# Editing a nanobody against a DUF6970 domain-containing protein

The target is a DUF6970 domain-containing protein from the SAR202 cluster.

Target sequence: MAKWVADLEAGKVEFPPQSITKYQYQGQTVYHVVKQCCDQFSDLLDAEGNLIGHPDGGITGRGDGETQFSPSNLKGEEIWQGR

Starting nanobody, numbered sequentially along the chain: QVQLVESGGGLVQAGGSLRLSCAASGNISKTYWMGWYRQTPGSQRELVATILMEEKDYAGNTNYVDSVKGRFTISGDNAKNTVYLQMSSLKPEDTAVYYCNLWFILSSGDEFYFYWGQGTQVTVSS

The predicted pose of the binder on its target:
């Protein structure tokens, strides 16, 4: 599915996310989604795909100011890296 | 499988307005992103606007490239899985093929899915 869409875009690709990284965080699986440009907030999703919040990104790098995500000693698993 | 149906493109005079629509159907996650991108011949496809399709209205759910801020508005109708791009104060440099995009993550399979529409031509005459 993703490969098929990428083949349609050959030679000019700008994928929506810059990266998606999976973490085990406080006993739960979460996904951290970083966008490609334009001072966009990052998204943090739970294992069910629900939005937890926007923990970073934006002009200040602090996201929505309400979501804490401190993965400093966690090793993330890269699910997606934009090209 | 997800299908995207775009509409609303066409020829318009500079200073005019157009409204693009993109309706999504198929097996889509509860939370997903939609957006509009545009491309001119010989250039890379560029972001125009994005929206997070989510019931709650969070800050940062919409984003725009600087060149369209104040002129373009992205909006969504979650009940119809449809995104809109209201384009106003159109300029000749807005001429491009506009593509609808939808993507989401399936956490059960650690899988990332994304889809593109076929594109709709917007031509702004001077």
């Amino acid at each position: 599915m993703a490969k098929w869409v990428a083949d349609l875009e050959a030679g000019k690709v700008e994928f929506p996310p810059q990266s998606i990284t999976k973490y085990q965080y406080q006993g739960q699986t979460v996904y951290h989604v970083v966008k490609q440009c334009c001072d966009q907030f990052s998204d943090l999703l739970d294992a069910e795909g629900n939005l937890i919040g926007h923990p970073d990104g934006g002009i200040t790098g602090r996201g929505d100011g309400e979501t804490q995500f401190s993965p400093s000693n966690l090793k993330g698993e890269e699910i997606w890296q934009g090209r | 499988q997800v299908q995207l149906v775009e509409s609303g493109g066409g020829l318009v005079q500079a200073g005019g307005s157009l409204r693009l629509s993109c309706a999504a159907s198929g097996n889509i996650s509860k939370t997903y992103w939609m957006g509009w991108y545009r491309q001119t011949p010989g250039s890379q496809r560029e972001l125009v606007a994005t929206i997070l399709m989510e019931e709650k209205d969070y800050a940062g759910n919409t984003n725009y490239v600087d060149s369209v801020k104040g002129r373009f508005t992205i909006s969504g109708d979650n009940a119809k899985n449809t995104v809109y791009l209201q384009m106003s104060s159109l300029k000749p440099e807005d001429t491009a093929v506009y593509y609808c995009n939808l993507w989401f993550i399936l956490s059960s399979g650690d899988e990332f899915y994304f889809y593109w529409g076929q594109g709709t031509q917007v031509t702004v005459s001077s």

All structures and outcomes here come from computer predictions, not from measurements of binding.

## Round 1: S to N at position 107, F to L at position 114

By the model, this variant is less likely to bind than the starting design, which remains the baseline. Both edits fall in CDR3. Binder S107 originally rests against target Y31 and hydrogen-bonds to the backbone of target A47, while binder F114 meets target F15. The variant cannot be placed reliably, so its new contacts are unknown.

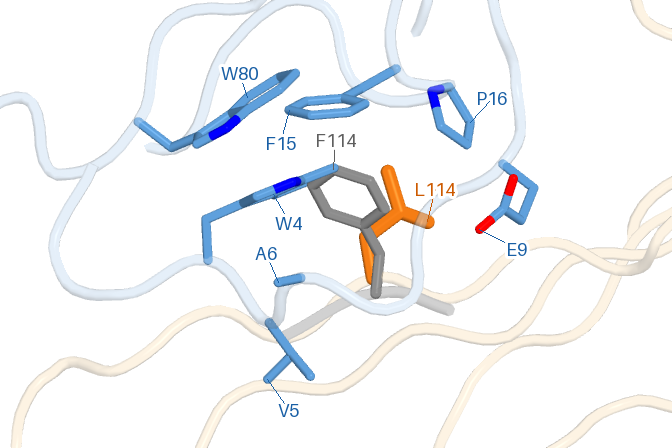
F to L at position 114 near target W4, F15 and P16, with the old side chain gray, the new one orange and target residues blue. Dashes in these pictures mark polar contacts in a single prediction; the text counts only contacts that most of the models share.

## Round 2: A to Q at position 59, F to W at position 112

The model rates this pair less likely to bind. Binder A59, in CDR2, has no consistent partner, but F112, in CDR3, nestles against target I20 and W80. Tryptophan may be too bulky there, though the variant's position is too uncertain to tell.

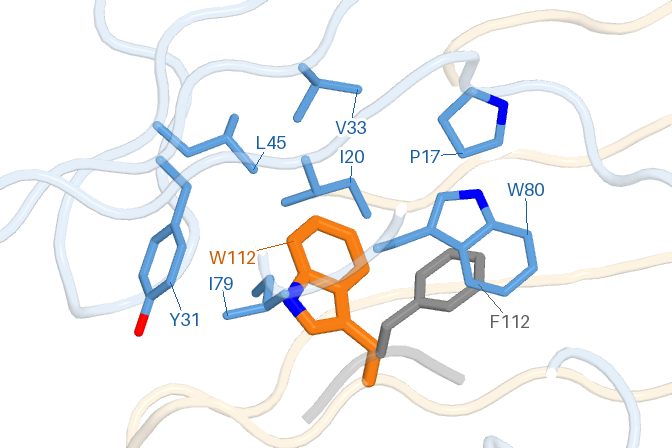
F to W at position 112, beside target I20 and W80.

## Round 3: Y to H at position 58, D to F at position 110

Binding becomes less likely in the prediction, and no dependable arrangement emerges. Binder Y58, in CDR2, leans on target L51. In CDR3, D110 forms a salt bridge with target K22 and a hydrogen bond with target Y31, neither of which a phenylalanine side chain can supply.

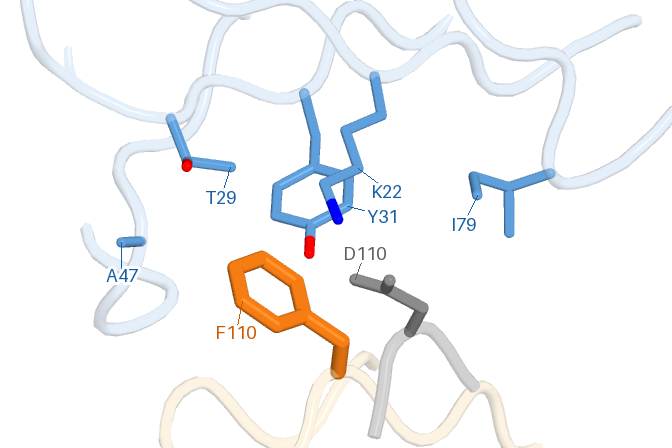
D to F at position 110, overlaid on the baseline pose near target K22 and Y31.

## Round 4: F to T at position 114, Y to F at position 115

These CDR3 neighbors yield a design the model finds less likely to bind. Threonine offers much less hydrophobic surface to target F15 than binder F114 does, while binder Y115 only grazes target V5. Lost packing is plausible, but there is no trustworthy pose to check.

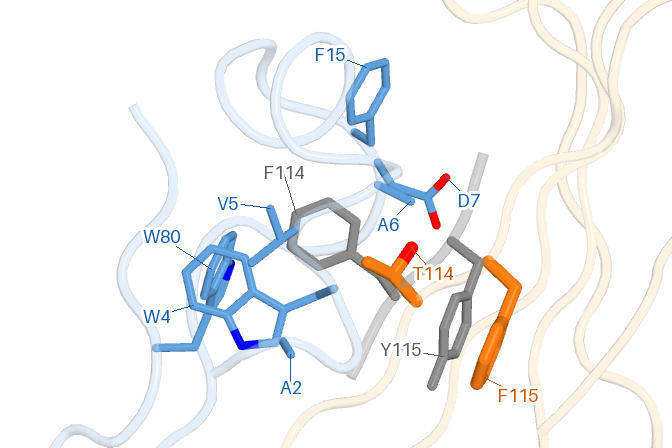
F to T at position 114 and Y to F at position 115, near target V5 and F15.

## Round 5: W to M at position 33, W to Y at position 103

Replacing both tryptophans lowers the predicted chance of binding and leaves the docking unresolved. In CDR1, binder W33 lies against target D43 and L45, donating a hydrogen bond to D43 that methionine cannot. In CDR3, W103 covers target P16, P17, I20 and V33, a hydrophobic patch that tyrosine may fill less well.

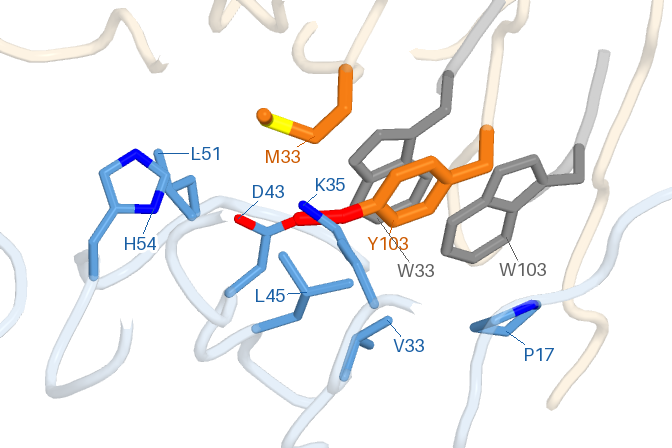
W to M at position 33 and W to Y at position 103, near target P17, V33, D43 and L45.

## Round 6: L to V at position 52, E to W at position 54

This CDR2 variant is less likely to bind, by the model. Binder L52 sits against target L51, which binder E54 just brushes. Valine shortens one side chain and tryptophan greatly enlarges the other, but without a credible pose their effects stay unclear.

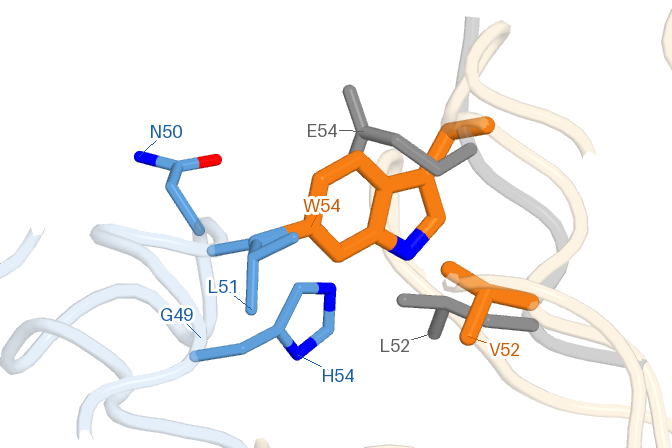
L to V at position 52 and E to W at position 54, around target L51 and H54.

## Round 7: L to N at position 52, F to L at position 114

The prediction again makes binding less likely. Asparagine brings a polar amide to the binder position facing hydrophobic target L51, and leucine removes the ring facing target F15. Either could matter, as the model finds no convincing placement.

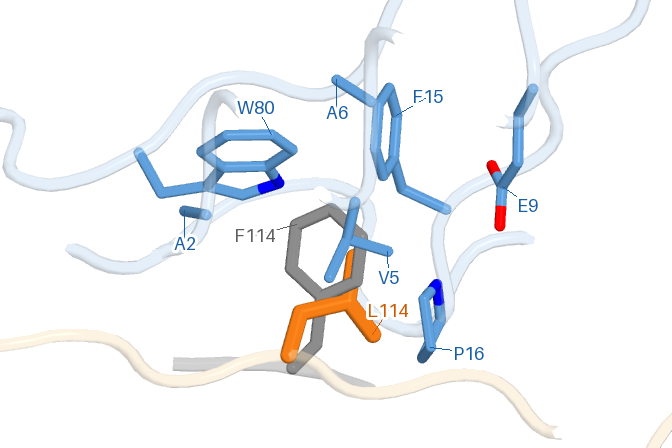
F to L at position 114, overlaid on the baseline pose near target F15 and P16.

## Round 8: T to I at position 31, F to P at position 114

The result is a design less likely to bind in the model, with no well-defined complex. Binder T31, in CDR1, only skims target G49, N50 and L51. Proline at 114 gives up the aromatic contact with target F15 and restricts the backbone, which may distort CDR3.

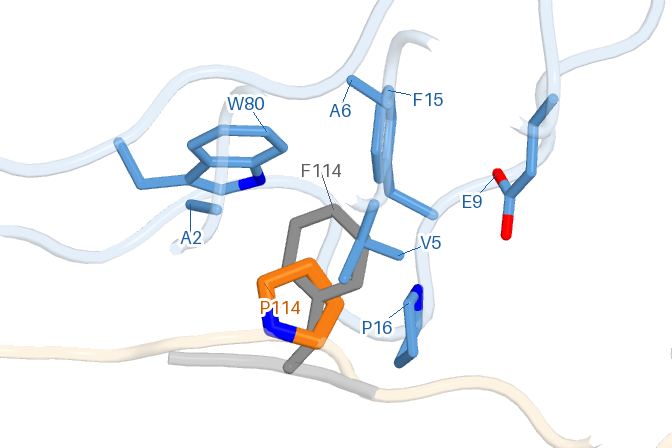
F to P at position 114, overlaid on the baseline pose near target F15 and P16.

## Round 9: D to G at position 110, F to L at position 114

This variant is about as likely to bind as the baseline, by the model, and is not adopted. Binder G110 loses the bonds to target K22 and Y31, but also removes a negative charge near target E77. Binder L114 keeps target F15 and adds W4. Elsewhere, binder L47 gains target C38, while binder S107 slips off target Y31.

Gains and losses may cancel. Leucine can evidently fit at 114, so it is not a sufficient explanation for rounds 1 and 7.

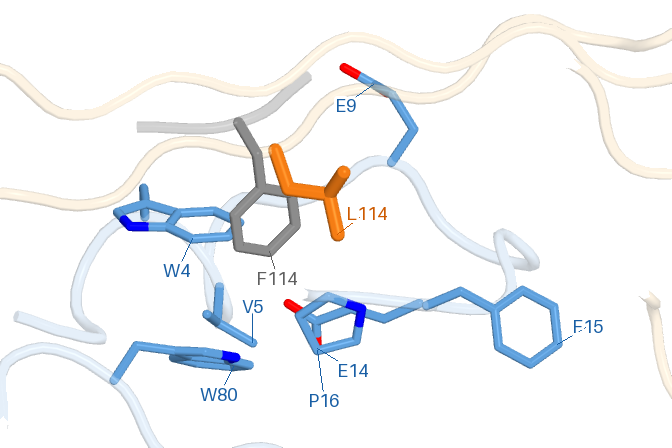
F to L at position 114, beside target W4 and F15.

## Round 10: A to G at position 59, F to E at position 112

Here the modelled likelihood of binding falls, and the pose is uncertain. Glycine may loosen CDR2 at a position with no regular partner. Glutamate puts a charge where the binder meets target I20 and W80, probably a poor match for those hydrophobic side chains.

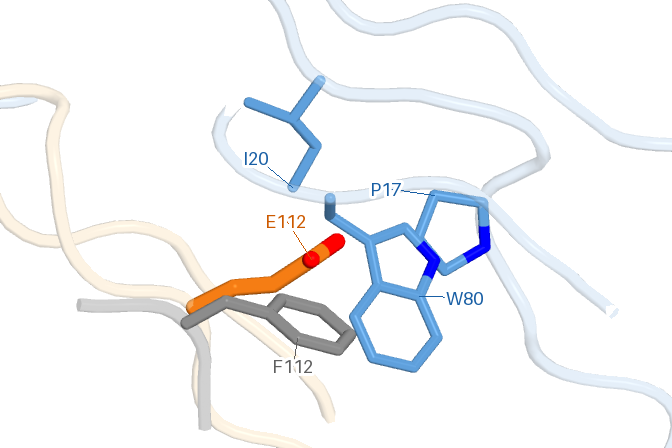
F to E at position 112, overlaid on the baseline pose near target I20 and W80.

## Round 11: N to W at position 101, F to I at position 114

The model judges this CDR3 pair less likely to bind. Binder N101 makes only glancing contact with target P16, and isoleucine replaces the ring against target F15. A bulky tryptophan might crowd the area, although no reliable structure confirms that.

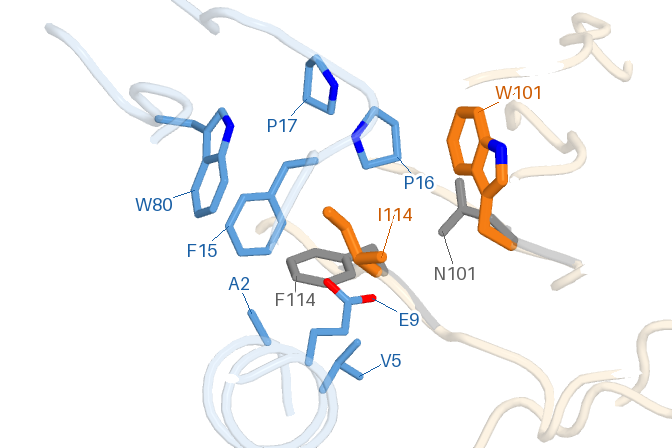
N to W at position 101 and F to I at position 114, overlaid on the baseline pose near target F15 and P16.

## Round 12: T to H at position 50, D to F at position 110

Predicted binding is less likely, with no settled placement. Binder T50, in CDR2, hardly reaches target Q40, and phenylalanine again removes the polar links to target K22 and Y31. Since glycine is tolerated at 110 in round 9, the ring's bulk or the accompanying edit may matter more than those lost bonds.

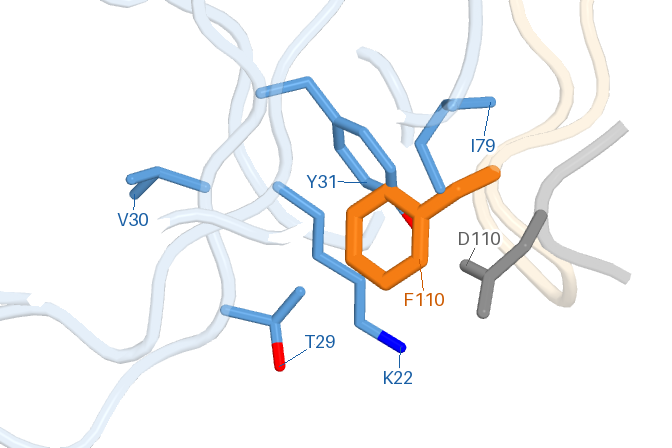
D to F at position 110, overlaid on the baseline pose near target K22, Y31 and I79.

## Round 13: I to Y at position 105, F to V at position 112

Together these CDR3 edits make the design less likely to bind, according to the model. Binder I105 and F112 both contact target I20, and F112 also reaches target W80. Enlarging one and shrinking the other may spoil their shared fit, though the new arrangement is undetermined.

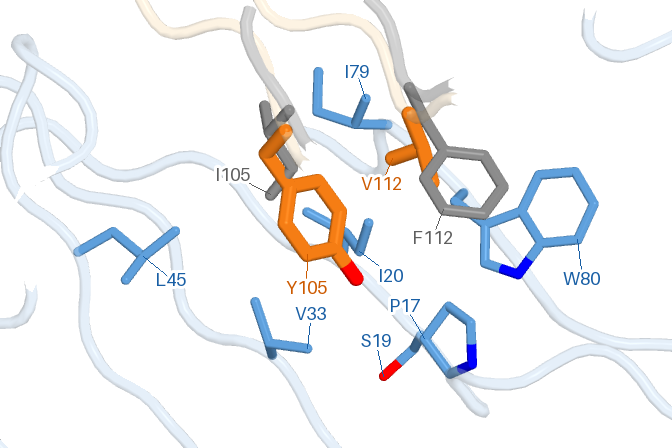
I to Y at position 105 and F to V at position 112, overlaid on the baseline pose near target I20 and W80.

## Round 14: W to V at position 103, D to I at position 110

This design is computed to be less likely to bind, so the starting sequence is still the baseline. Valine probably cannot span the patch around target P17 and I20 that binder W103 covers, and isoleucine offers no polar group to target K22 or Y31. The model cannot dock the variant with any certainty.

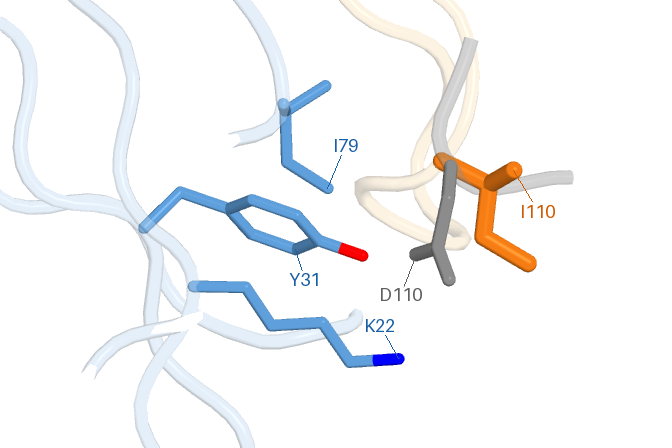
D to I at position 110, overlaid on the baseline pose near target K22 and Y31.

## Round 15: W to Y at position 33, S to T at position 107

By the model, this variant is far more likely to bind, and both edits enter the baseline. Binder Y33 preserves the hydrogen bond to target D43 while trading contact with target L45 for K35. Binder T107 retains the hydrogen bond to the target's A47 backbone and adds one, through its own backbone, to target Y31.

Elsewhere, binder K30 bonds to the backbone of target E48, binder D110 settles against target Y31, and binder F112 pairs backbones with target K3. Both edits keep a hydrogen-bond donor while changing shape, which may improve the fit, but neither can be credited alone.

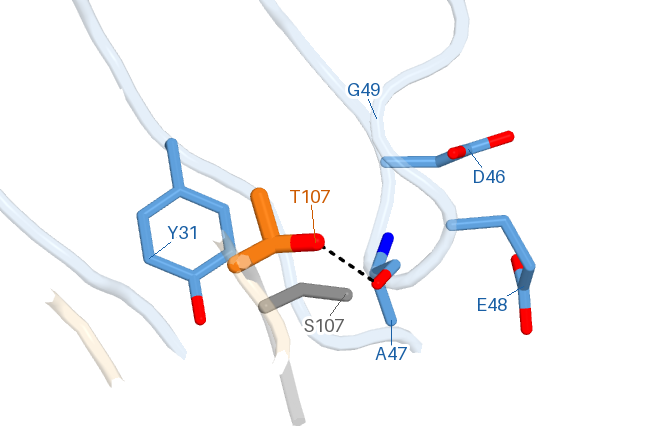
S to T at position 107, beside target Y31 and A47.

## Round 16: K to G at position 30, D to N at position 110

Against the updated baseline, the model finds this pair far less likely to bind, and neither edit is kept. Glycine removes the CDR1 side chain that hydrogen-bonds to target N50 and the E48 backbone. Asparagine gives up the salt bridge to target K22. Losing both together may be costly, but the pose is too unsure to show why.

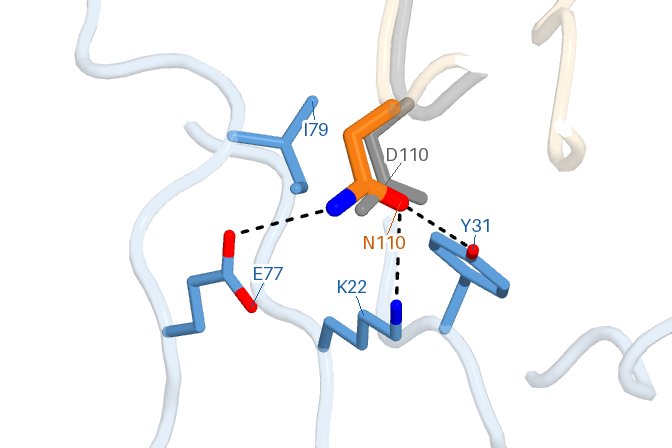
D to N at position 110, among target K22, Y31, E77 and I79.

## Round 17: K to G at position 30, F to L at position 112

This combination is more likely to bind in the prediction and becomes the baseline. The binder shifts, and G30 only skirts target E48, G49 and N50. Its neighbor T31 now touches target L45 and hydrogen-bonds to the backbones of target G49 and L51, perhaps helped by glycine's flexibility.

Binder L112 keeps target I20 and W80 and gains F15, giving up P16, P17 and the backbone bond to K3. Binder W103, F114 and Y115 lose target V33, P16 and V5, respectively. An aromatic ring appears optional at 112, and G30 is not harmful in every setting.

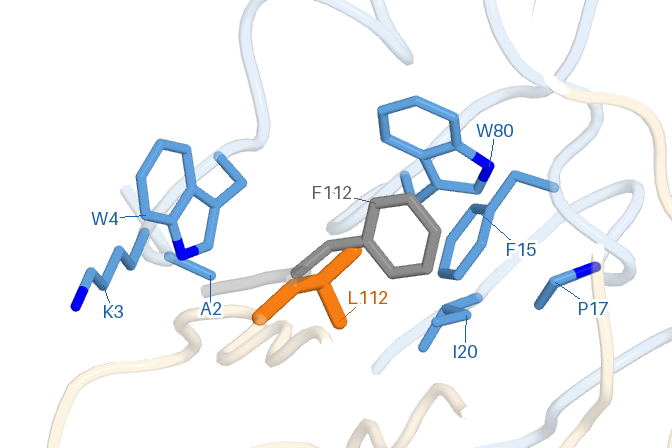
F to L at position 112, among target F15, I20 and W80.

## Round 18: L to S at position 52, D to Q at position 110

The modelled chance of binding drops sharply, and the baseline stands. Binder S52 leaves target L51 to hydrogen-bond with target K35 and Q40. Binder Q110 retains target I79 but loses K22 and Y31.

Binder E54 also loses target L51, W103 loses target I20, and Y37 loses its bond to the target's E14 backbone. New contacts, including a salt bridge from binder K69 to target D39, apparently cannot make up the difference.

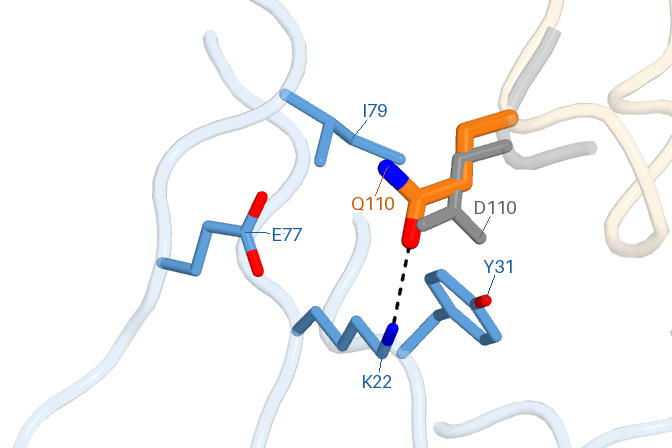
D to Q at position 110, near target K22, Y31 and I79.

## Round 19: D to N at position 110, Y to T at position 115

The model considers this variant more likely to bind, and both edits are carried forward. Binder N110 hydrogen-bonds to target K22 and Y31 and stays against I79. The salt bridge goes, but so may some repulsion from target E77. Binder T115 has no lasting contact, where tyrosine only brushed target W4.

Binder T31 loses target L45 and a bond to G49, and binder T107 loses its backbone bond to target Y31, so the contacts only partly explain the gain. Given round 16, the value of N110 seems to depend on the surrounding sequence.

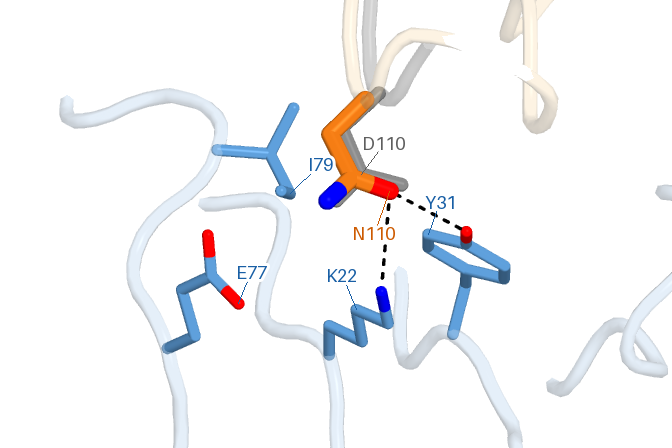
D to N at position 110, with target K22, Y31, E77 and I79.

## The resulting design

The best design comes from round 19 and carries the edits of rounds 15, 17 and 19. It has a confidently modelled interface and is predicted to be far more likely to bind than the start.

Final sequence: QVQLVESGGGLVQAGGSLRLSCAASGNISGTYYMGWYRQTPGSQRELVATILMEEKDYAGNTNYVDSVKGRFTISGDNAKNTVYLQMSSLKPEDTAVYYCNLWFILTSGNELYFTWGQGTQVTVSS

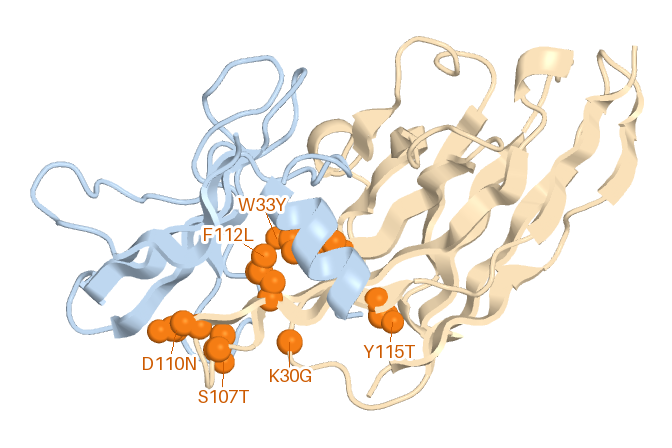
The whole final complex, with the target pale blue, the binder pale orange and side chains that differ from the start as orange spheres.

## What this target wants from a binder

The predictions favor hydrophobic CDR3 side chains over target W4, F15, P17, I20 and W80: a broad tryptophan at binder position 103, leucine at 112, and phenylalanine at 114, where leucine can also fit. Binder L52 supplies a hydrophobic partner for target L51.

Around that core, they favor well-placed hydrogen bonds. Binder Y33 meets target D43, T107 meets the target's A47 backbone, and a compact, neutral N110 reaches target K22 and Y31. Binder T31, beside a flexible G30, engages the backbone of target G49 and L51. The framework contributes too, with binder Y37 against target V13 and E14 and binder G60 pairing backbones with target F41.

The predictions disfavor variants with smaller residues at 103, small or polar ones at 52, bulky hydrophobic residues or glutamine at 110, and glutamate, valine or tryptophan at 112. Because every edit is tested with a partner, these preferences are inferences, and an edit that fares poorly in one combination can suit another.